Predicted effects of sequence changes in a nanobody against a WXG100 protein

The target was a WXG100 family type VII secretion target from Gemmiger, and the binder was a nanobody, with each chain numbered sequentially.

Target sequence: MAITNLKVNTNRMDSDVQKLNGGLNQTRAHLQNIHDAMDRLHAMWEGAARDAEKQRFDTAYQNMTALCDLVQKMIDQMDQDRKEYDSCENQVMDAVNALNV

Starting nanobody sequence: EVQLVESGGGLVQPGGSLRLSCAASGRISSINEMGWYRQAPGKGRELVAGIVVVLDDIGYADSVKGRFTISRDNAKNTLYLQMNSLRPEDTAVYYCAFIQWDDDSPDGSTIVYWGQGTLVTVSS

Computed backbone of the complex, before any changes:
């Protein structure tokens, strides 16, 4: 009988994927700028205290970068699910159109 | 656009003190880094004191640590450099710089605003 309106849901998913990618890109840019800023500060002096502070900061930066990579994988999976739903909806619409109703 | 106006440079004897000021004006959005650079004759420009605003973290070059103090007045968007125990090797043109991060750029580019510079001469 009636075909459910799956197209609206996948358009919503595509918009959400685009927004999440934009936000993640801005987060990555902000993290790079923080890293570069701390590199500028740390380049001004040397010593064991500087090296310890730099190591702690670099570890935190690596952890934040790894979190961004995990979020990227989640976004990529959402986009793949959208593409699978789009393919399924097109096959259903083709079947409906073939019924000549 | 941001404009920076430096003041406070001049001639001083060794051991003396100067206080540099850098007032920002114009279209000011959020500033992420502030710093004082200097350029001695025939040398490159070097950072001597800086602030990373979001972390409230301050750093000094080894050559000035303990003698120079960077500070700011957030209400006036003014950056200061208190220079004590001045030496002839501190003679340079001092520049303030404000750095704004462009989070809308996909590669994390920055906008750097420079002042015109103020000359500090420490005569021995």
């Amino acid at each position: 009988m009636a075909i459910t309106n799956l197209k609206v849901n996948t358009n919503r998913m595509d918009s959400d994927v685009q927004k999440l990618n934009g936000g993640l890109n801005q987060t990555r840019a902000h993290l790079q700028n923080i890293h570069d800023a701390m590199d500028r500060l740390h380049a001004m002096w040397e010593g064991a205290a500087r090296d310890a502070e730099k190591q702690r900061f670099d570890t935190a930066y690596q952890n934040m970068t790894a979190l961004c990579d995990l979020v990227q994988k989640m976004i990529d999976q959402m986009d793949q699910d959208r593409k699978e739903y789009d393919s399924c909806e097109n096959q259903v619409m083709d079947a409906v159109n073939a019924l000549n109703v | 656009e941001v404009q920076l106006v430096e003041s406070g440079g001049g001639l001083v004897q060794p051991g003396g003190s100067l206080r540099l000021s850098c007032a920002a004006s114009g279209r000011i959005s959020s500033i992420n880094e502030m710093g004082w650079y200097r350029q001695a004759p025939g040398k490159g420009r070097e950072l001597v004191a800086g602030i990373v605003v979001v972390l409230d973290d301050i750093g000094y070059a080894d050559s000035v640590k303990g003698r120079f103090t960077i500070s700011r007045d957030n209400a006036k968007n003014t950056l200061y450099l208190q220079m004590n125990s001045l030496r002839p090797e501190d003679t340079a043109v001092y520049y303030c710089a404000f750095i704004q991060w462009d989070d809308d750029s996909p590669d994390g580019s920055t906008i750097v605003y420079w002042g015109q510079g103020t000359l500090v001469t420490v005569s021995s």

All structures and binding outcomes were computed with a predictive model, and none was measured experimentally.

Trial 1 changed binder Ile58 to Val in CDR2 and Gly108 to Tyr in CDR3. Ile58 had only grazed target Leu41, while the backbone of Gly108 had formed a hydrogen bond with target Asn33. Predicted affinity was much lower than for the parent sequence, here the starting design. The model could not place the variant reliably, and the loss could not be assigned to either change. Both were discarded.

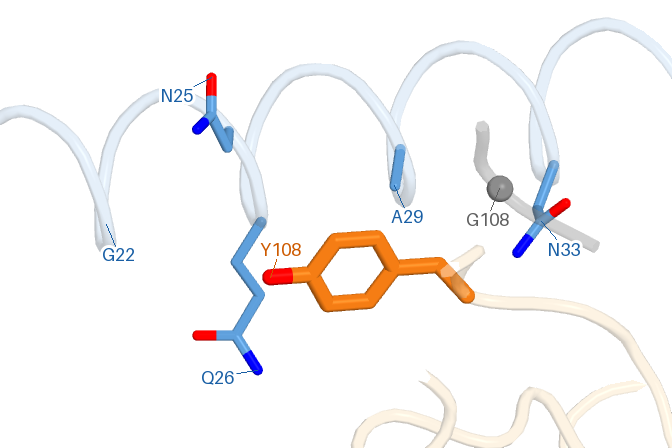
Binder Gly108 to Tyr near target Asn25, Gln26, Ala29 and Asn33, with the old side chain in gray, the new one in orange and target residues in blue. Dashes in these pictures mark polar contacts in a single prediction; some don't hold up in repeat predictions, and the text doesn't count them.

In trial 2, binder Trp101 was changed to His. This CDR3 tryptophan had packed against His30, Asn33 and Ile34 on a target helix. The variant had lower predicted affinity and was not kept. No dependable binding pose emerged, which suggested that the starting interface relied on the broad indole ring to stay seated.

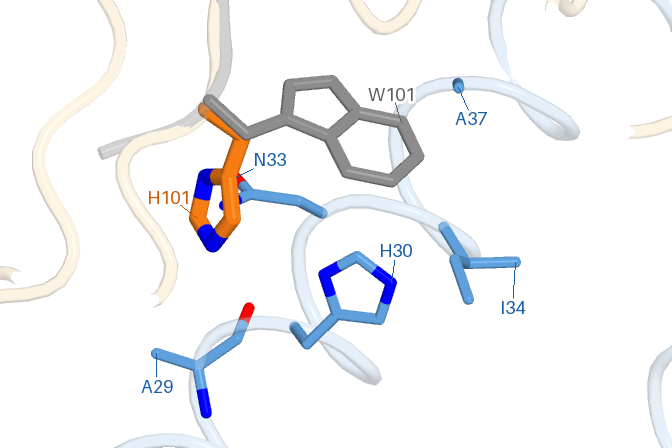
Binder Trp101 to His, overlaid on the parent's pose beside target His30, Asn33 and Ile34.

Trial 3 combined Asn32 to Phe in CDR1 with Asp57 to Lys in CDR2. Binder Asn32 had made no consistent target contact, and Asp57 had lain against target Met38 and Leu41, close to the like-charged Glu53. Predicted affinity was higher, and the variant became the parent sequence. Phe32 packed on target Asn33 and Ala37, while Lys57 stayed on Met38 and formed a salt bridge with Glu53. Binder Val54 and Leu55 also gained contact with target Ile34, and Leu55 reached Phe57, although binder Asp103 lost its hydrogen bond to target His30. Added nonpolar packing and a repulsion turned into an attraction were both plausible contributors.

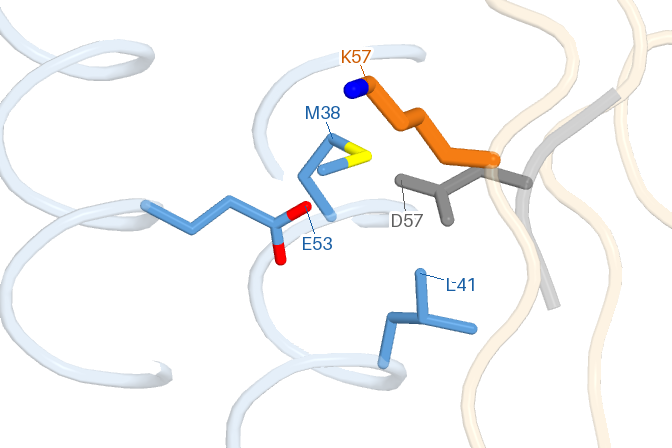
Binder Asp57 to Lys, shown with target Met38, Leu41 and Glu53.

Trial 4 changed binder Gly59 to Arg. The glycine, in CDR2, had made only marginal contact with target Leu41, Met44 and Trp45. Predicted affinity fell far below that of the parent sequence, and the change was dropped. The complex could not be modelled with confidence. A long, charged side chain probably found neither room nor a polar partner against this hydrophobic patch.

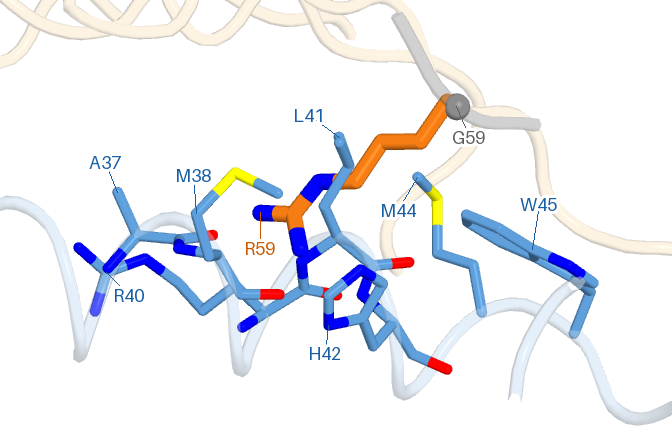
Binder Gly59 to Arg, overlaid on the parent's pose near target Leu41, Met44 and Trp45.

Binder Val52 was changed to Ala in trial 5. This CDR2 valine had sat against target Ala37, Met38 and Leu41. The result was a much lower predicted affinity, so the valine was retained. No reliable pose was available to inspect, but shortening the side chain would be expected to leave a gap in the nonpolar center of the interface.

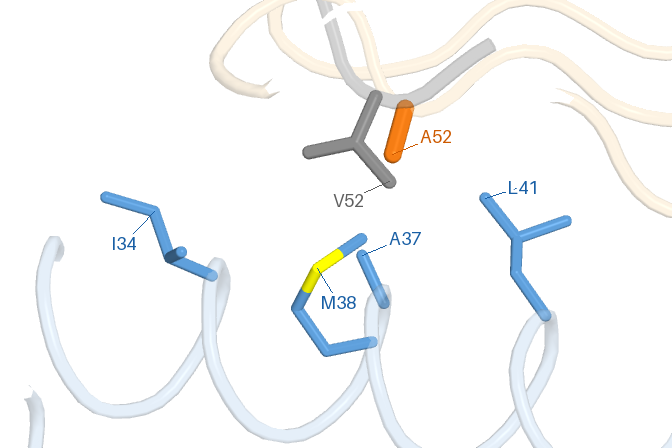
Binder Val52 to Ala, shown with target Ile34, Ala37, Met38 and Leu41.

Trial 6 changed binder Lys57 to Glu. The lysine had packed on target Met38 and paired with Glu53. Predicted affinity was lower, and the parent sequence stood. Glu57 still touched Met38, but it put a negative charge beside Glu53 in place of the salt bridge. Because the Met38 contact survived, charge was the likeliest explanation, which also supported a role for Lys57 in the gain of trial 3.

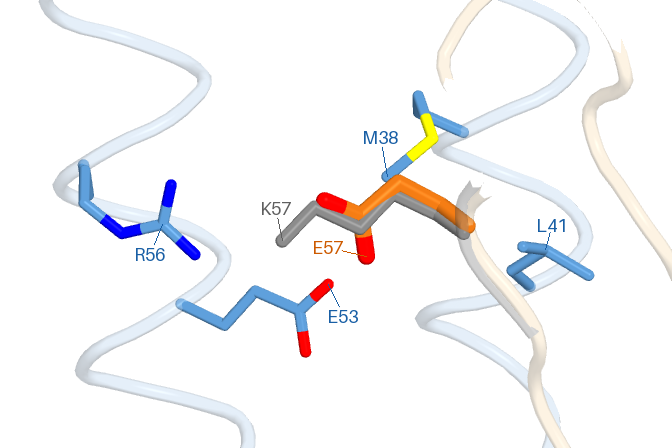
Binder Lys57 to Glu near target Met38, Leu41, Glu53 and Arg56.

In trial 7, binder Gly59, at the edge of target Leu41, Met44 and Trp45, was changed to Lys. The model gave a far lower affinity, and the change was rejected. As with arginine, the binding pose was left uncertain. Lysine is slimmer than arginine but still long and charged, so it probably met the same difficulty in this close, nonpolar space.

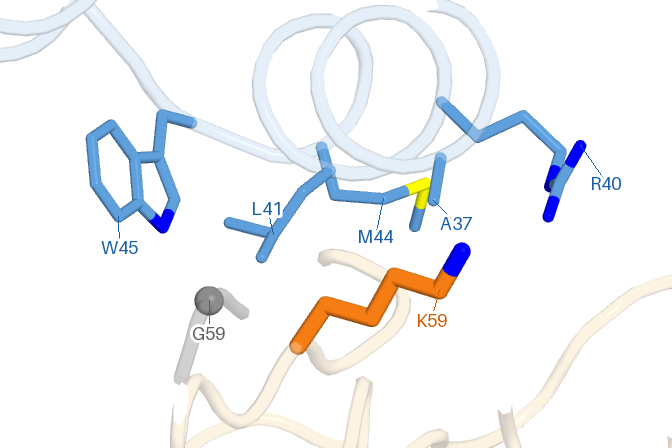
Binder Gly59 to Lys, shown with target Arg40, Leu41, Met44 and Trp45.

Trial 8 changed binder Pro106 to His in CDR3, where the proline had just brushed target Gln26. Predicted affinity was essentially unchanged, and the proline was kept. His106 made equally little contact with Gln26. The position appeared to lie too far toward the rim for this change to matter.

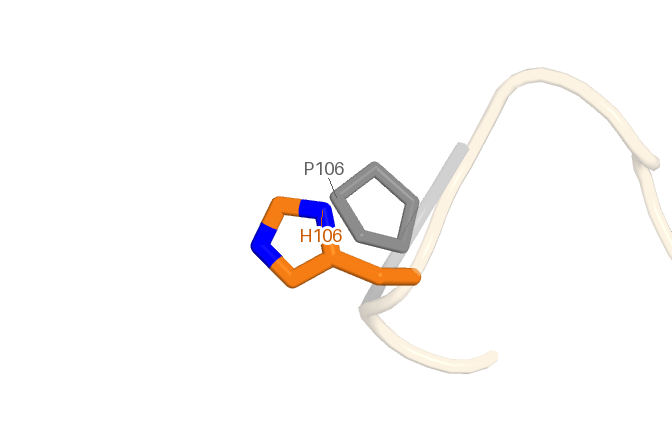
Binder Pro106 to His, with no target residue near enough to be drawn.

Trial 9 paired Lys57 to Ile with Gln100 to Leu. Binder Lys57 had contacted target Met38 and formed the salt bridge with Glu53, whereas Gln100 in CDR3 had no persistent partner on the target. Together the changes made predicted affinity much lower, and neither was carried forward. The model did not settle on a trustworthy pose. Isoleucine cannot form the salt bridge, which may have accounted for part of the loss, but an effect of Leu100 on the CDR3 loop could not be excluded.

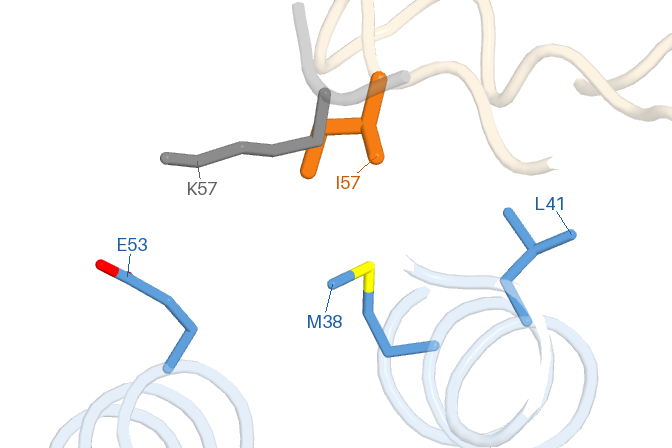
Binder Lys57 to Ile beside target Met38, Leu41 and Glu53.

Trial 10 repeated Trp101 to His, now in a parent sequence containing Phe32 and Lys57. Here the binder's tryptophan had packed on target His30, Asn33 and Ile34 and formed a hydrogen bond with Asn33. This time predicted affinity was higher, and the variant became the parent sequence. His101 gave up Ile34 but kept the packing on His30 and Asn33 and the hydrogen bond. Binder Asp103 regained its hydrogen bond to target His30, and Thr110 came to rest on Asn33. The contrast with trial 2 showed that the effect depended on the surrounding sequence. Once CDR1 and CDR2 supplied more packing, the indole may have become dispensable, and a smaller ring may have let CDR3 settle closer to the polar part of the helix.

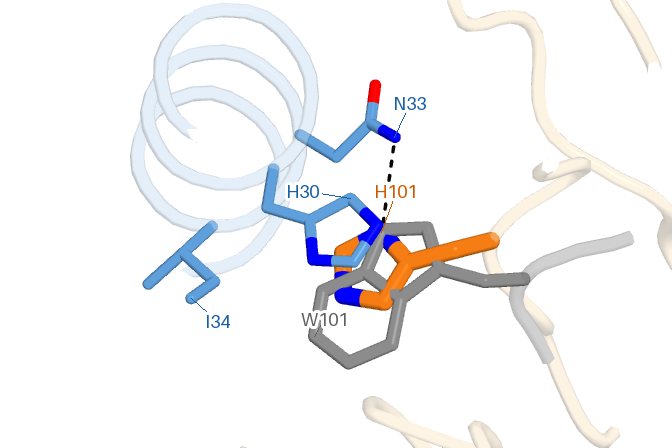
Binder Trp101 to His, shown with target His30, Asn33 and Ile34.

Trial 11 changed Ile99 to Arg and Thr110 to Pro, both in CDR3. Binder Ile99 had been in slight contact with target Arg40, and Thr110 had packed on Asn33. The pair gave a higher predicted affinity and was adopted into the parent sequence. Arg99 packed against Arg40 despite their like charges, Pro110 preserved the Asn33 contact, and binder Asp103 gained a hydrogen bond to target Gln26. Proline may have stiffened the loop, and the salt bridge between binder Glu33 and target Arg40 may have offset the repulsion between the arginines. The contributions of the two changes were not separated.

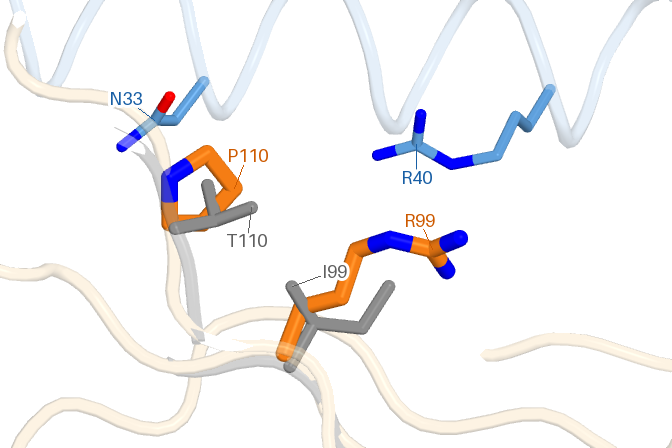
Binder Ile99 to Arg and Thr110 to Pro, shown with target Arg40 and Asn33.

In trial 12, binder Gly108, whose backbone was hydrogen bonded to target Asn33, was changed to Asn. Predicted affinity stayed about level, and the parent sequence was retained. Asn108 packed on target Ala29, and the backbone hydrogen bond was no longer seen. One modest contact had apparently been traded for another.

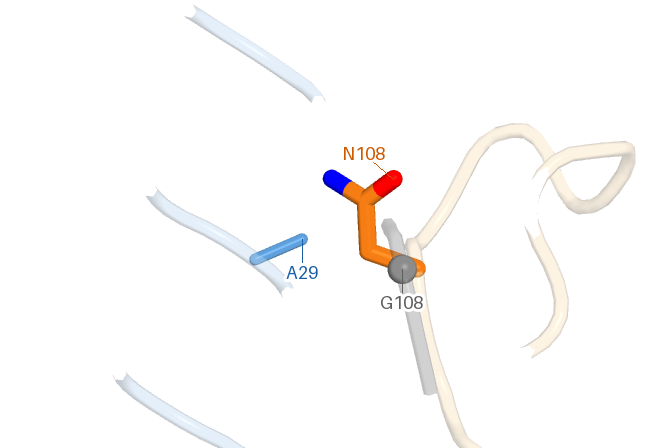
Binder Gly108 to Asn next to target Ala29.

Trial 13 combined Gly59 to Asp with Pro110 to Glu. Binder Gly59 had lightly touched target Leu41, Met44 and Trp45, and Pro110 had rested on Asn33. Predicted affinity was far lower, and both changes were discarded. No credible pose was obtained. Burying a carboxylate against the hydrophobic patch would be costly, in line with the earlier charged residues at position 59, but the loss of the proline may also have contributed.

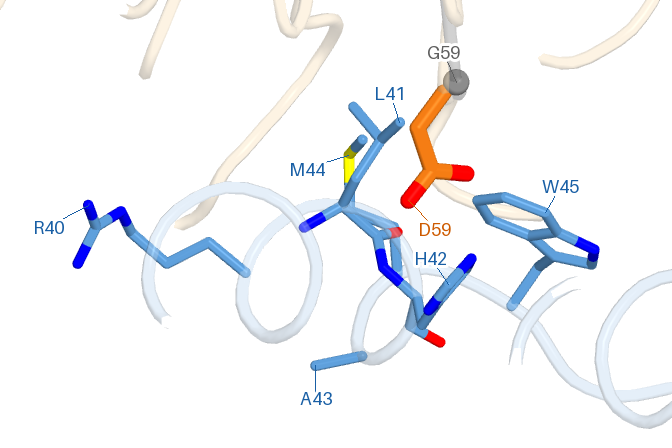
Binder Gly59 to Asp, overlaid on the parent's pose near target Leu41, Met44 and Trp45.

Trial 14 changed binder Gly108 to Tyr on its own, again at the site of the backbone hydrogen bond to target Asn33. There was no appreciable difference in predicted affinity, and the glycine was kept. Tyr108 lay along target Asn25, Gln26 and Ala29, and this packing seemed only to make up for the missing hydrogen bond. The tolerance raised the possibility that Ile58 to Val had caused the loss in trial 1, although the parent sequences differed too much to establish this.

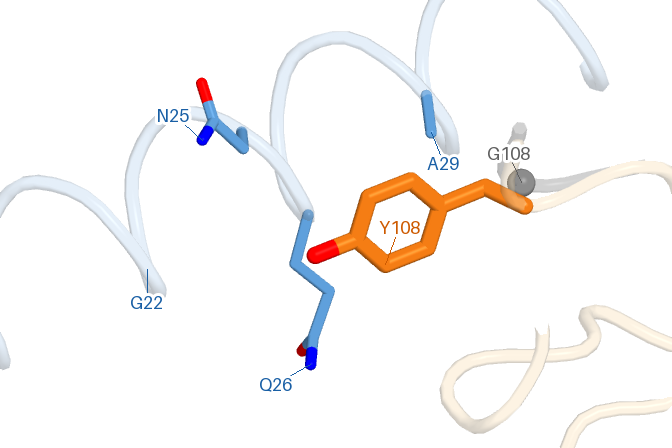
Binder Gly108 to Tyr, shown with target Gly22, Asn25, Gln26 and Ala29.

Trial 15 changed Gly59 to Ser and Asp103 to Ile. Binder Gly59 had skimmed target Leu41, Met44 and Trp45, while Asp103 had packed on Gln26 and formed hydrogen bonds with Gln26 and His30. The variant roughly matched the parent sequence in predicted affinity and was not adopted. Ser59 packed on target Leu41, and binder Asp62 gained a hydrogen bond to the backbone of target Glu46. Ile103 lost the aspartate's hydrogen bonds and scarcely reached Gln26. Either both changes were mild or their effects cancelled, but position 59 evidently had room for a small, uncharged side chain.

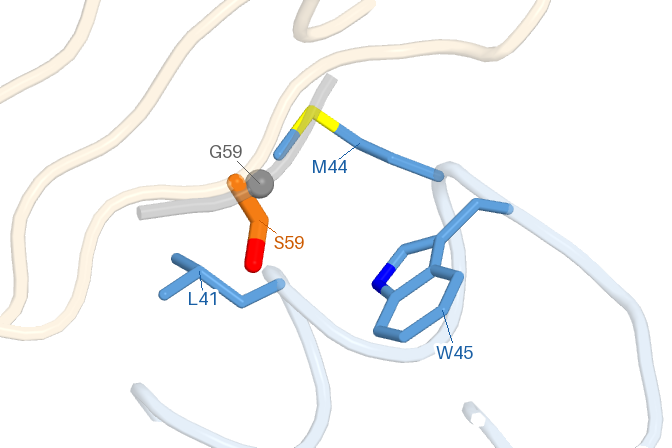
Binder Gly59 to Ser near target Leu41, Met44 and Trp45.

Trial 16 paired Val52 to Leu with Gly108 to Arg. Binder Val52 had packed on target Ala37 and Met38, and Gly108 had made its backbone hydrogen bond to Asn33. Predicted affinity came out lower, so the parent sequence was kept. Leu52 contacted target Ile34 and Met38 but not Ala37, and Arg108 lay on Asn25 and Ala29. Binder Lys57 reached target Trp45, but binder Leu47, Val54 and Leu55 lost their contacts with Arg40, Ile34 and Met38, respectively. Since position 108 had tolerated other side chains in this parent sequence, the larger leucine displacing its neighbors was the more likely cause, though it was not tested alone.

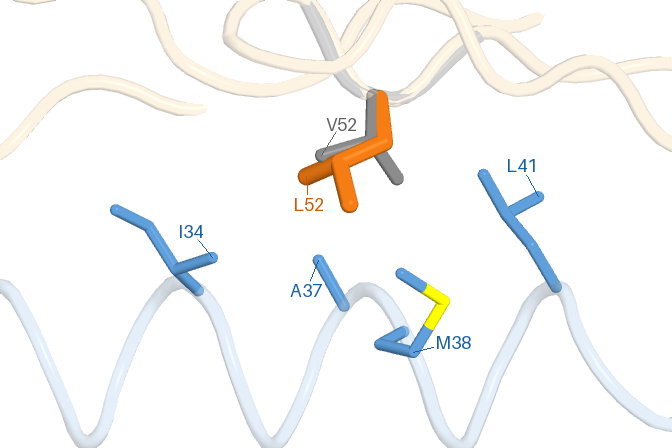
Binder Val52 to Leu, shown with target Ile34, Ala37, Met38 and Leu41.

Trial 17 changed Arg99 to Ile and His101 to Trp, restoring the starting residues at both positions. Binder Arg99 had packed against target Arg40, and His101 had contacted His30 and Asn33, with a hydrogen bond to the latter. The reversions gave a lower predicted affinity and were not kept. Ile99 hardly touched Arg40, and binder Glu33 lost its packing on that residue. Trp101 and binder Leu55 both reached target Ile34, but the hydrogen bond from position 101 to Asn33 was absent. The result agreed with trials 10 and 11 and suggested that extra contact with Ile34 did not repay the losses at Asn33 and Arg40.

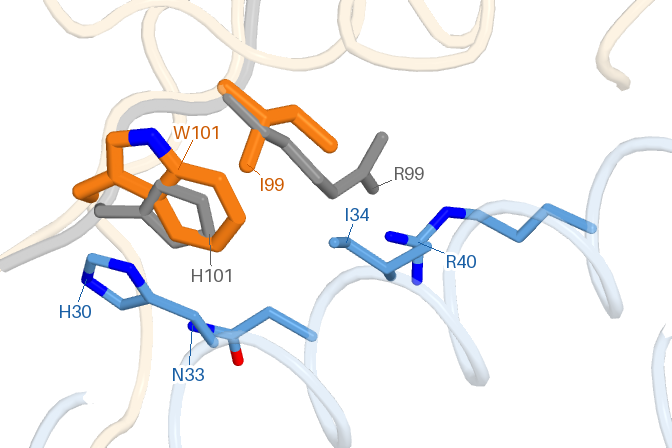
Binder Arg99 to Ile and His101 to Trp, shown with target His30, Asn33, Ile34 and Arg40.

The best design was the one from trial 11, which carried Asn32 to Phe, Asp57 to Lys, Ile99 to Arg, Trp101 to His and Thr110 to Pro. Its predicted affinity was much higher than that of the starting design, and its interface was modelled with moderate confidence.

Final nanobody sequence: EVQLVESGGGLVQPGGSLRLSCAASGRISSIFEMGWYRQAPGKGRELVAGIVVVLDKIGYADSVKGRFTISRDNAKNTLYLQMNSLRPEDTAVYYCAFRQHDDDSPDGSPIVYWGQGTLVTVSS

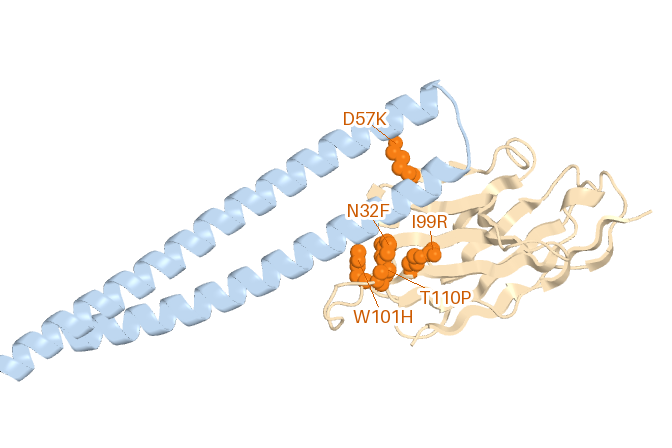
The final complex, with the target in pale blue, the binder in pale orange and the side chains that differ from the start as orange spheres.

Overall, the predictions favored closely fitted nonpolar side chains over target Ile34, Ala37, Met38, Leu41 and Phe57. Binder Val52 sat at the center of this surface, supported by Phe32, Val54 and Leu55. Shrinking it to alanine was strongly disfavored, and leucine was probably too large. Toward target Met44 and Trp45, binder framework residues Leu47, Ala61 and Asp62 provided packing, and Asp62 added a backbone hydrogen bond to Met44, although none of these was varied. Nearby position 59 accommodated glycine or serine, whereas every variant with a charged residue there had much lower predicted affinity.

Around this core, the predictions favored a positive side chain at binder position 57, opposite target Glu53, and disfavored an acidic one. Binder Glu33 paired with target Arg40, and Arg99 was accommodated alongside. At the polar stretch formed by target Gln26, His30 and Asn33, the favored combination was a compact, hydrogen-bonding His101 together with Pro110, but histidine helped only after Phe32 and Lys57 were in place. Asp103 formed hydrogen bonds there without proving essential, and the changes tested singly at rim positions 106 and 108 offered no predicted gain.